Researcher: The target is the small subunit of acetolactate synthase from Vibrionaceae: MQRYILEIEANDRPVLLERVLRVIRHRGFIIKQVLATQNQASKVAAIEIIVESDRPISLLTNQIEKLWDITAVNVSTLHRA

The starting binder is a nanobody: QWQLVESGGGLVQAGGSLRLSCTASGFSVSTSSVGWYRQTAGNEREWVAFILNRGGIAYADSVKGRFTISRDNAKNTVYLQMNSLKPEDTAVYYCAAYDFRTRDVYEYWGQGTPVTVSS

A model of the two together, with the target as the first chain:
Amino acid sequence: MQRYILEIEANDRPVLLERVLRVIRHRGFIIKQVLATQNQASKVAAIEIIVESDRPISLLTNQIEKLWDITAVNVSTLHRA
Amino acid sequence: QWQLVESGGGLVQAGGSLRLSCTASGFSVSTSSVGWYRQTAGNEREWVAFILNRGGIAYADSVKGRFTISRDNAKNTVYLQMNSLKPEDTAVYYCAAYDFRTRDVYEYWGQGTPVTVSS
């Protein structure tokens, strides 16, 4: 099992976070932590999600990048120090 | 070598205030996401407040309006200002940092600082 942290920037729409979480679960990734915030001036949503799986992370990121309001997706391997 | 050290805990009367500090060495809080968590004996660790590496801030509902998280990059420190403290806020408070490097993120935890709020 490998852990990843996803940094997602998006135009903030009411259903965006729901769509992202649905994609994660549909692709068989375990959600460990979700934090979402909004910059009130710019209306940009910043989302950090920790996921865990044995599956290739590209299965997830390829689908998230296709969502309408997503402006950036960055994935990193999460190491516990 | 990295280090993450909490300080500022102690005993305080209900209605009082404390400021917790979380000081990093060996990595920078300016490029980290940092959170405060708390734990009472026999219970799971509870998230309290979080500041994202890009500046977004979020609080747990139980502390909203009473606690304030802030970052001082010059001192490499994240603070949790705790006002209007209640006995229910009694816990060991931990900070955790997620240090973002290129393709890797490193998760660090402090050792905890105890806070006791007496009625």

Where is the site?

Modeller: It lies mostly on the target's beta strands, around I5 to E9, Q33 to T37, A46 to I50 and N74 to R80, with A81 in a loop. Numbering is sequential along each chain and follows no antibody scheme. All structures and outcomes here are computed, and none is measured.

Researcher: What does the binder mutation D104->L do to binding?

Modeller: Predicted binding becomes weaker. This CDR3 position trades a carboxylate for a hydrophobic branch, but neither design has a reliable pose, so contacts cannot explain it. The start remains the running best.

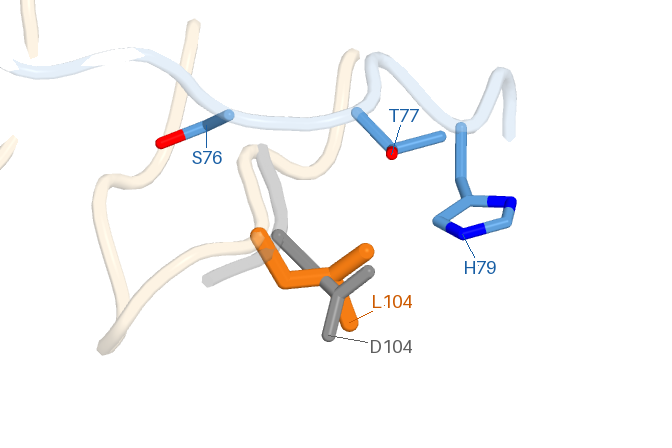
D104->L near target S76, T77 and H79, with the old side chain gray, the new one orange and target residues blue. Throughout, dashed lines are the polar contacts of just the one model drawn; the description keeps to bonds found in a majority of the models.

Researcher: I only have budget for improvements. Does F100->I qualify?

Modeller: It doesn't; predicted binding goes down. CDR3 gives up an aromatic ring, but the binder's placement stays uncertain, and so does the cause.

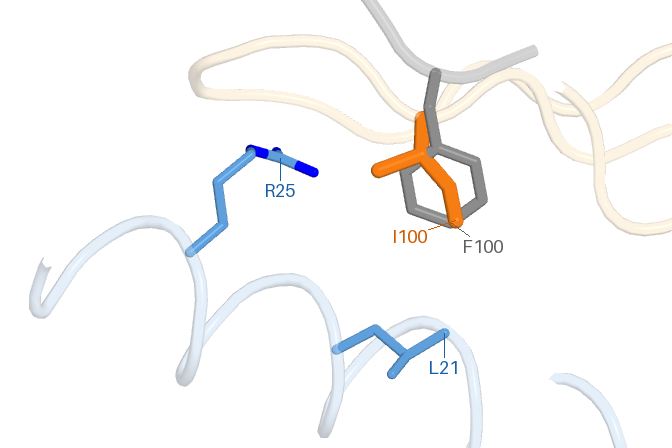
F100->I, with the old binder laid onto the new pose and target L21 and R25 drawn.

Researcher: Is S33->T bad news for binding?

Modeller: No, predicted binding rises sharply. The binder now takes a defined pose, with T33 in CDR1 hydrogen bonding to target E48 and resting against it. Threonine keeps serine's hydroxyl and adds a methyl, which may both fill space and orient that hydroxyl. This becomes the running best.

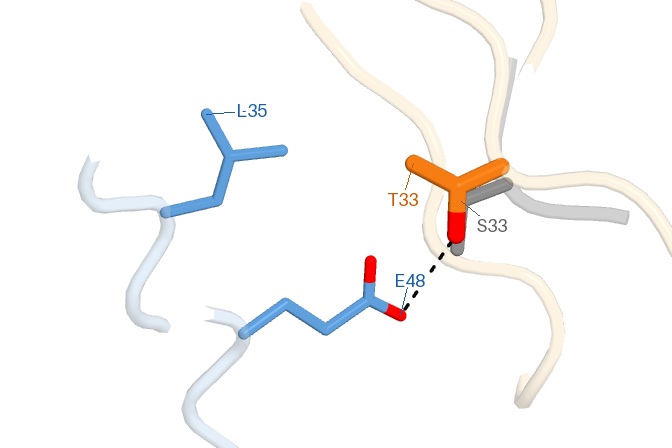
S33->T with target L35 and E48.

Researcher: Is the Y98->T variant a stronger binder?

Modeller: No, it is predicted to be weaker. In CDR3, Y98 lies against target I50 and L78, and with threonine the pose becomes uncertain. The short side chain probably cannot cover that hydrophobic patch.

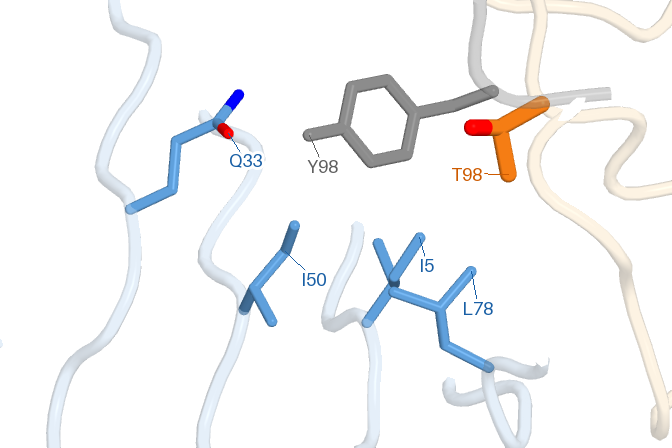
Y98->T with target I5, Q33, I50 and L78.

Researcher: What consequence does R103->G have?

Modeller: Essentially none for modelled binding. This CDR3 residue forms a backbone-to-backbone hydrogen bond with target T77, which glycine preserves. The side chain seems dispensable, though the running best keeps arginine.

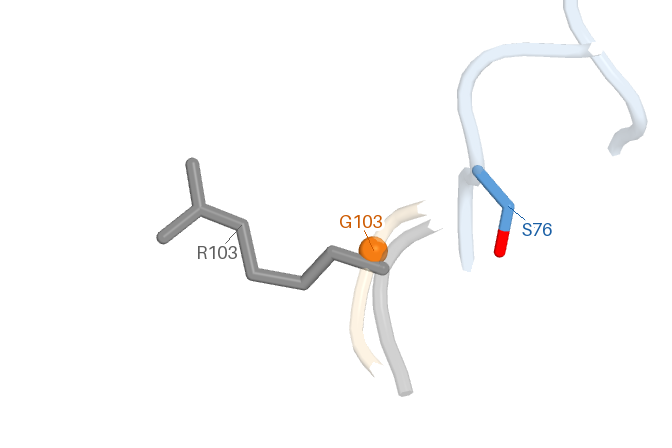
R103->G with target S76.

Researcher: Does F100->Y together with R103->G earn a place in the budget?

Modeller: It doesn't; predicted binding is flat. Tyrosine keeps phenylalanine's contacts with target I5, E7 and E48 and adds a hydrogen bond to E48, while glycine retains the backbone bond to target T77. The new bond may only repay the cost of taking polar groups out of water. Neither mutation is kept.

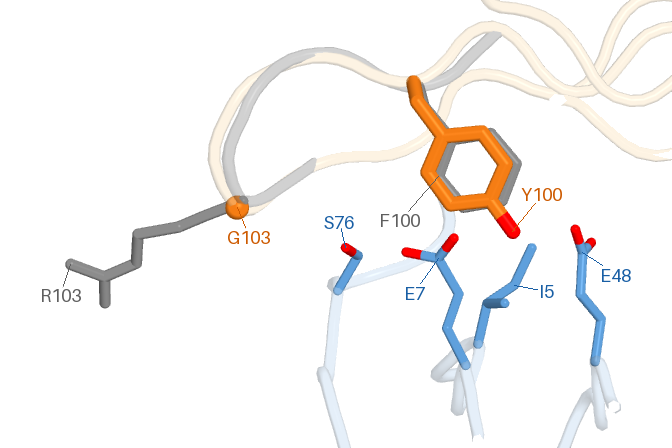
F100->Y and R103->G with target I5, E7, E48 and S76.

Researcher: Is pairing N53->R with G56->H bad news?

Modeller: No, modelled binding rises. In CDR2, asparagine's hydrogen bond to target E7 gives way to arginine's salt bridge and packing there. Glycine only grazes target T37, whereas histidine lies against T37 and A46. Binder Y37 and W47 also gain contact with target Q33 and L35 respectively, while binder F100 leaves target E48. Charge pairing and added surface could both help, and the credit cannot be divided. Both mutations join the running best.

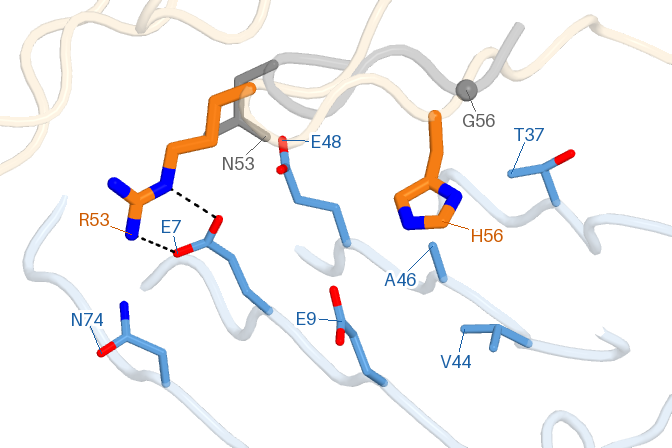
N53->R and G56->H with target residues including E7, T37 and A46.

Researcher: Does A58->V make a stronger binder?

Modeller: Yes, stronger in the prediction. Alanine at this CDR2 position scarcely reaches target A36 and T37, but valine sits against both and against L35. Its extra methyl groups probably fill a gap over that strand. V58 is carried forward.

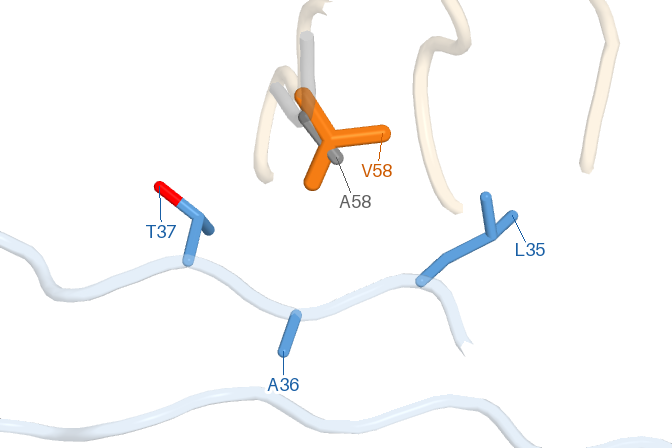
A58->V with target L35, A36 and T37.

Researcher: How does Y108->W affect binding?

Modeller: Computed binding becomes weaker. Either ring at this CDR3 position contacts target A81, but with tryptophan, binder W2 loses its contact with A81 and binder V58 loses target A36. The larger ring may nudge the binder out of its fit.

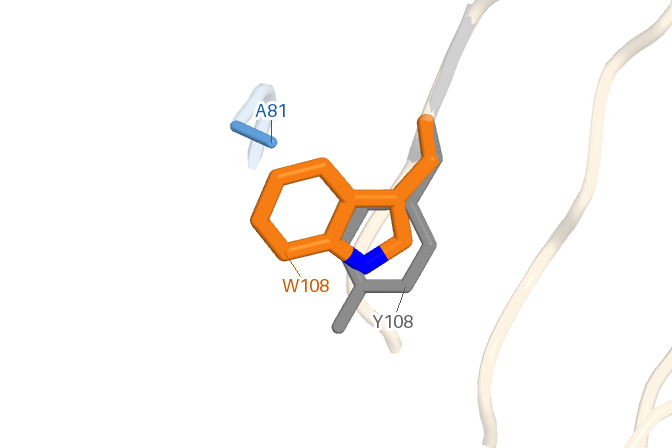
Y108->W with target A81.

Researcher: Does Y106->R qualify as an improvement?

Modeller: It doesn't; expected binding goes down. Y106 in CDR3 leans on target H79, which arginine only brushes. Binder E107 loses its salt bridge to target R80 and binder F100 loses target S76, although binder W109 gains contact with R80. The ring may help seat this end of the loop.

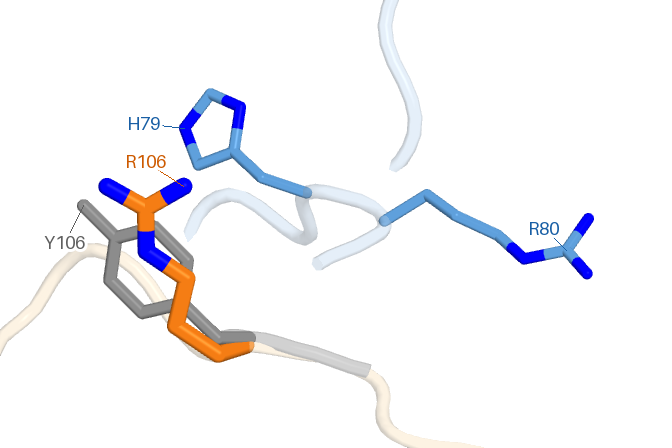
Y106->R with target H79 and R80.

Researcher: Is D104->W plus V105->F bad news?

Modeller: Yes, predicted binding suffers badly. In the running best's CDR3, D104 touches and hydrogen bonds to target H79. V105 nestles among target I5, S76 and L78 while its backbone pairs with T77 and H79. The variant has no dependable pose. Added bulk plausibly disrupts this close pairing, but neither mutation can be blamed alone.

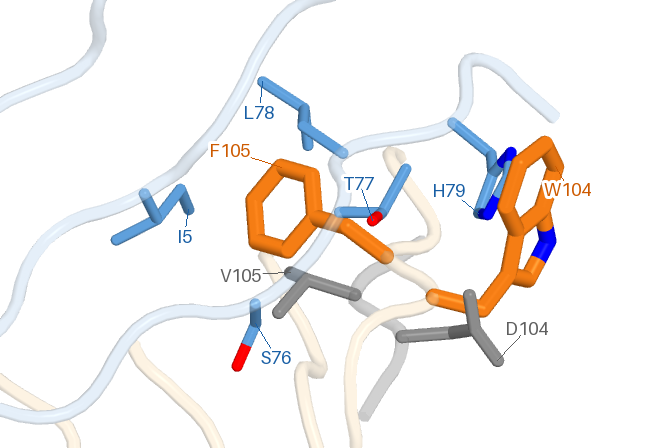
D104->W and V105->F laid onto the earlier design's pose, with target I5, S76, T77, L78 and H79.

Researcher: Is the T102->A variant stronger?

Modeller: No, it is predicted to bind about as well. Both residues at this CDR3 position merely skim target S76, so there seems little to lose. T102 stays.

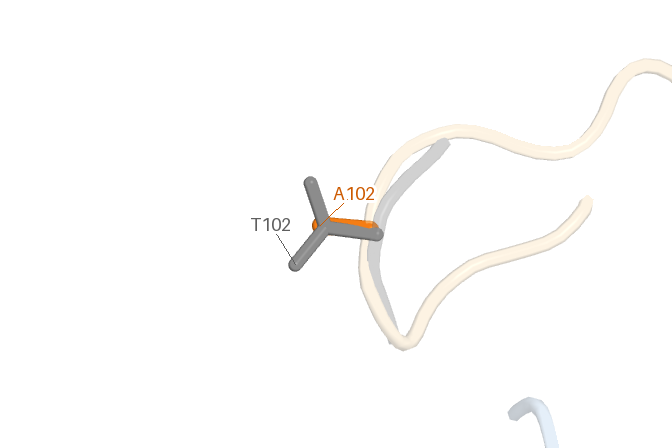
T102->A, with no target residue close enough to draw.

Researcher: What follows from combining R53->S and F100->Y?

Modeller: Predicted binding is about unchanged. Serine replaces the salt bridge and packing at target E7 with a hydrogen bond. Tyrosine keeps target E7 and S76, loses I5 and hydrogen bonds to E48, while binder R54 gains contact with target E9. Gains and losses may cancel, and the running best stands.

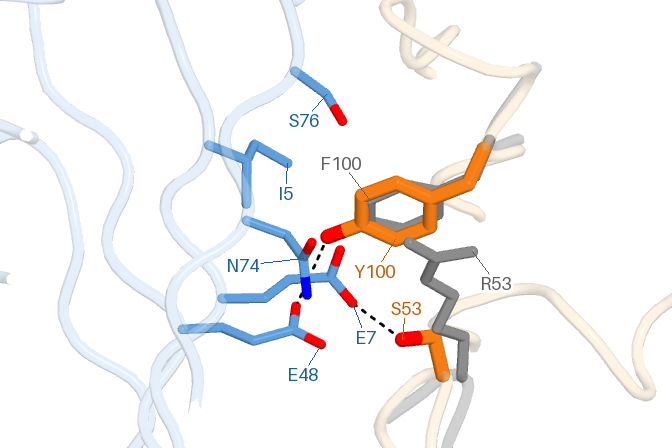
R53->S and F100->Y with target I5, E7, E48, N74 and S76.

Researcher: Is R103->T with Y106->G worth the budget?

Modeller: It isn't; modelled binding falls steeply. Threonine loses the backbone bond to target T77, and glycine hardly reaches target H79. Binder E107 switches its salt bridge from target R80 to R3, and binder W47 and F100 lose target Q33 and S76 respectively. The earlier single mutations suggest that the missing ring matters more, but threonine's own effect is not isolated.

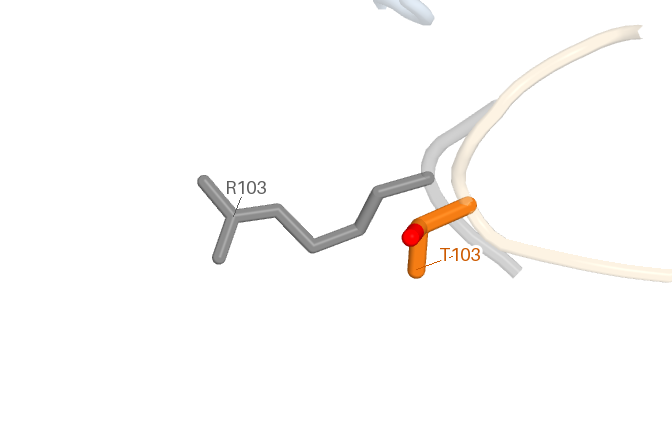
R103->T, with no target residue near enough to show.

Researcher: Does D104->E spell trouble?

Modeller: No, the prediction is neutral. Glutamate preserves both the hydrogen bond and the packing with target H79, suggesting that either length of acidic side chain serves. The running best keeps D104.

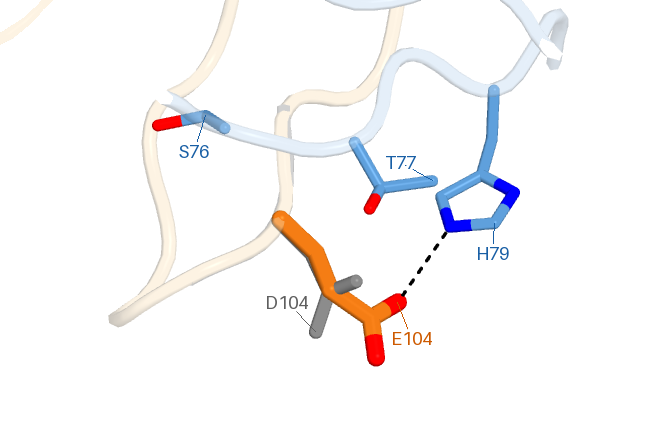
D104->E with target S76, T77 and H79.

Researcher: Is the variant with I57->S and Y106->Q stronger?

Modeller: No, it is predicted to be far weaker. Position 57 in CDR2 only grazes target T37 either way, while glutamine exchanges the ring's packing against target H79 for glancing contact with H79 and A81. Binder F100 again loses target S76, and new contacts with target R3, E9 and R80 apparently fail to compensate. Losing Y106 is a plausible cause, though I57->S may contribute.

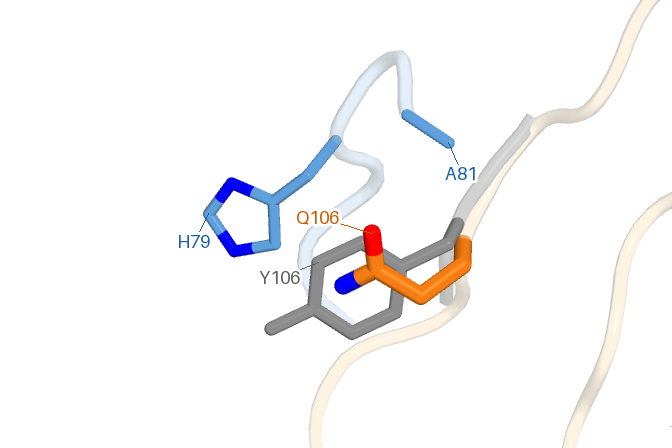
Y106->Q with target H79 and A81.

Researcher: What does L52->P do to binding?

Modeller: Computed binding becomes much weaker. L52 in CDR2 spans target L35 and E48, and proline keeps only L35. Binder T33 also stops packing against E48, and binder Y37 and W47 against target Q33. Proline's constrained backbone may distort the loop and shift its neighbours.

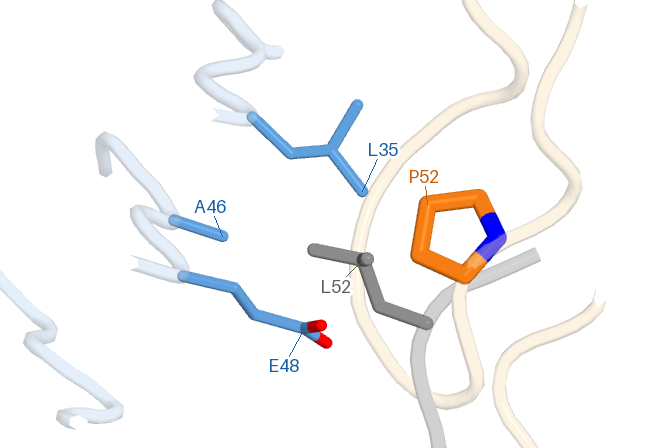
L52->P with target L35, A46 and E48.

Researcher: Does F50->L make the budget?

Modeller: It doesn't; predicted binding drops a long way. Leucine at this CDR2 position still contacts target L35, but binder L52 no longer does, and binder T33 loses its hydrogen bond and packing with target E48. The phenyl ring probably braces those neighbours.

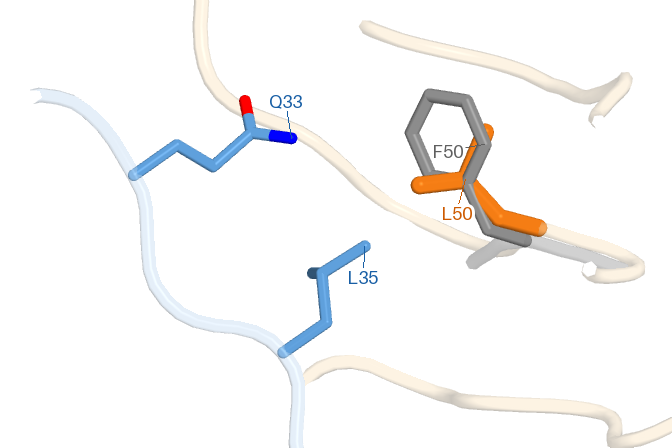
F50->L with target Q33 and L35.

Researcher: Which design ranks best overall?

Modeller: The one carrying S33->T, N53->R, G56->H and A58->V, with a confidently modelled interface and far better predicted binding than the start. Its sequence is: QWQLVESGGGLVQAGGSLRLSCTASGFSVSTSTVGWYRQTAGNEREWVAFILRRGHIVYADSVKGRFTISRDNAKNTVYLQMNSLKPEDTAVYYCAAYDFRTRDVYEYWGQGTPVTVSS

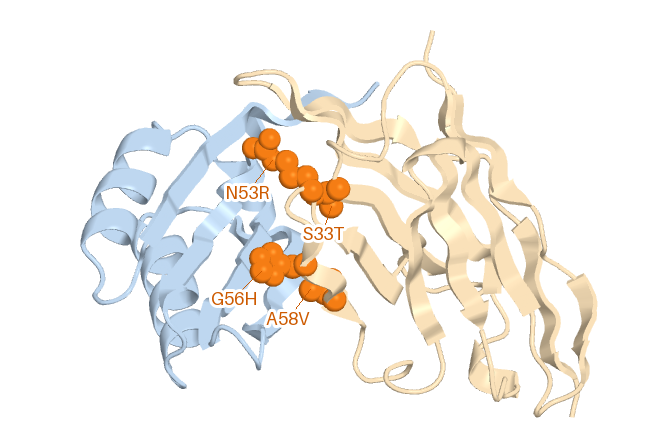
The final complex, with the target pale blue, the binder pale orange and side chains that differ from the start as orange spheres.

Researcher: What does this target want from a binder?

Modeller: Around target L35 and E48, the predictions favor threonine at binder position 33, supported by aromatic F50 and aliphatic L52, with a small branched hydrophobe, V58, over target L35 to T37. They favor R53 and H56 as a pair, facing target E7 and T37, although serine at 53 serves about as well alongside Y100.

In CDR3, they favor aromatic rings at 98 and 100 near target I5, and a backbone paired with target T77, H79 and A81. Along that stretch, the best design has compact V105, acidic D104 and aromatic Y106 against target H79, and E107 opposite target R80. Alanine at 102, glycine at 103 and glutamate at 104 are tolerated.

The predictions argue against replacing the binder's rings at 50, 98, 100 or 106 with nonaromatic side chains, putting proline at 52, leucine at 104 or tryptophan at 108, and placing bulky aromatics at 104 and 105 together.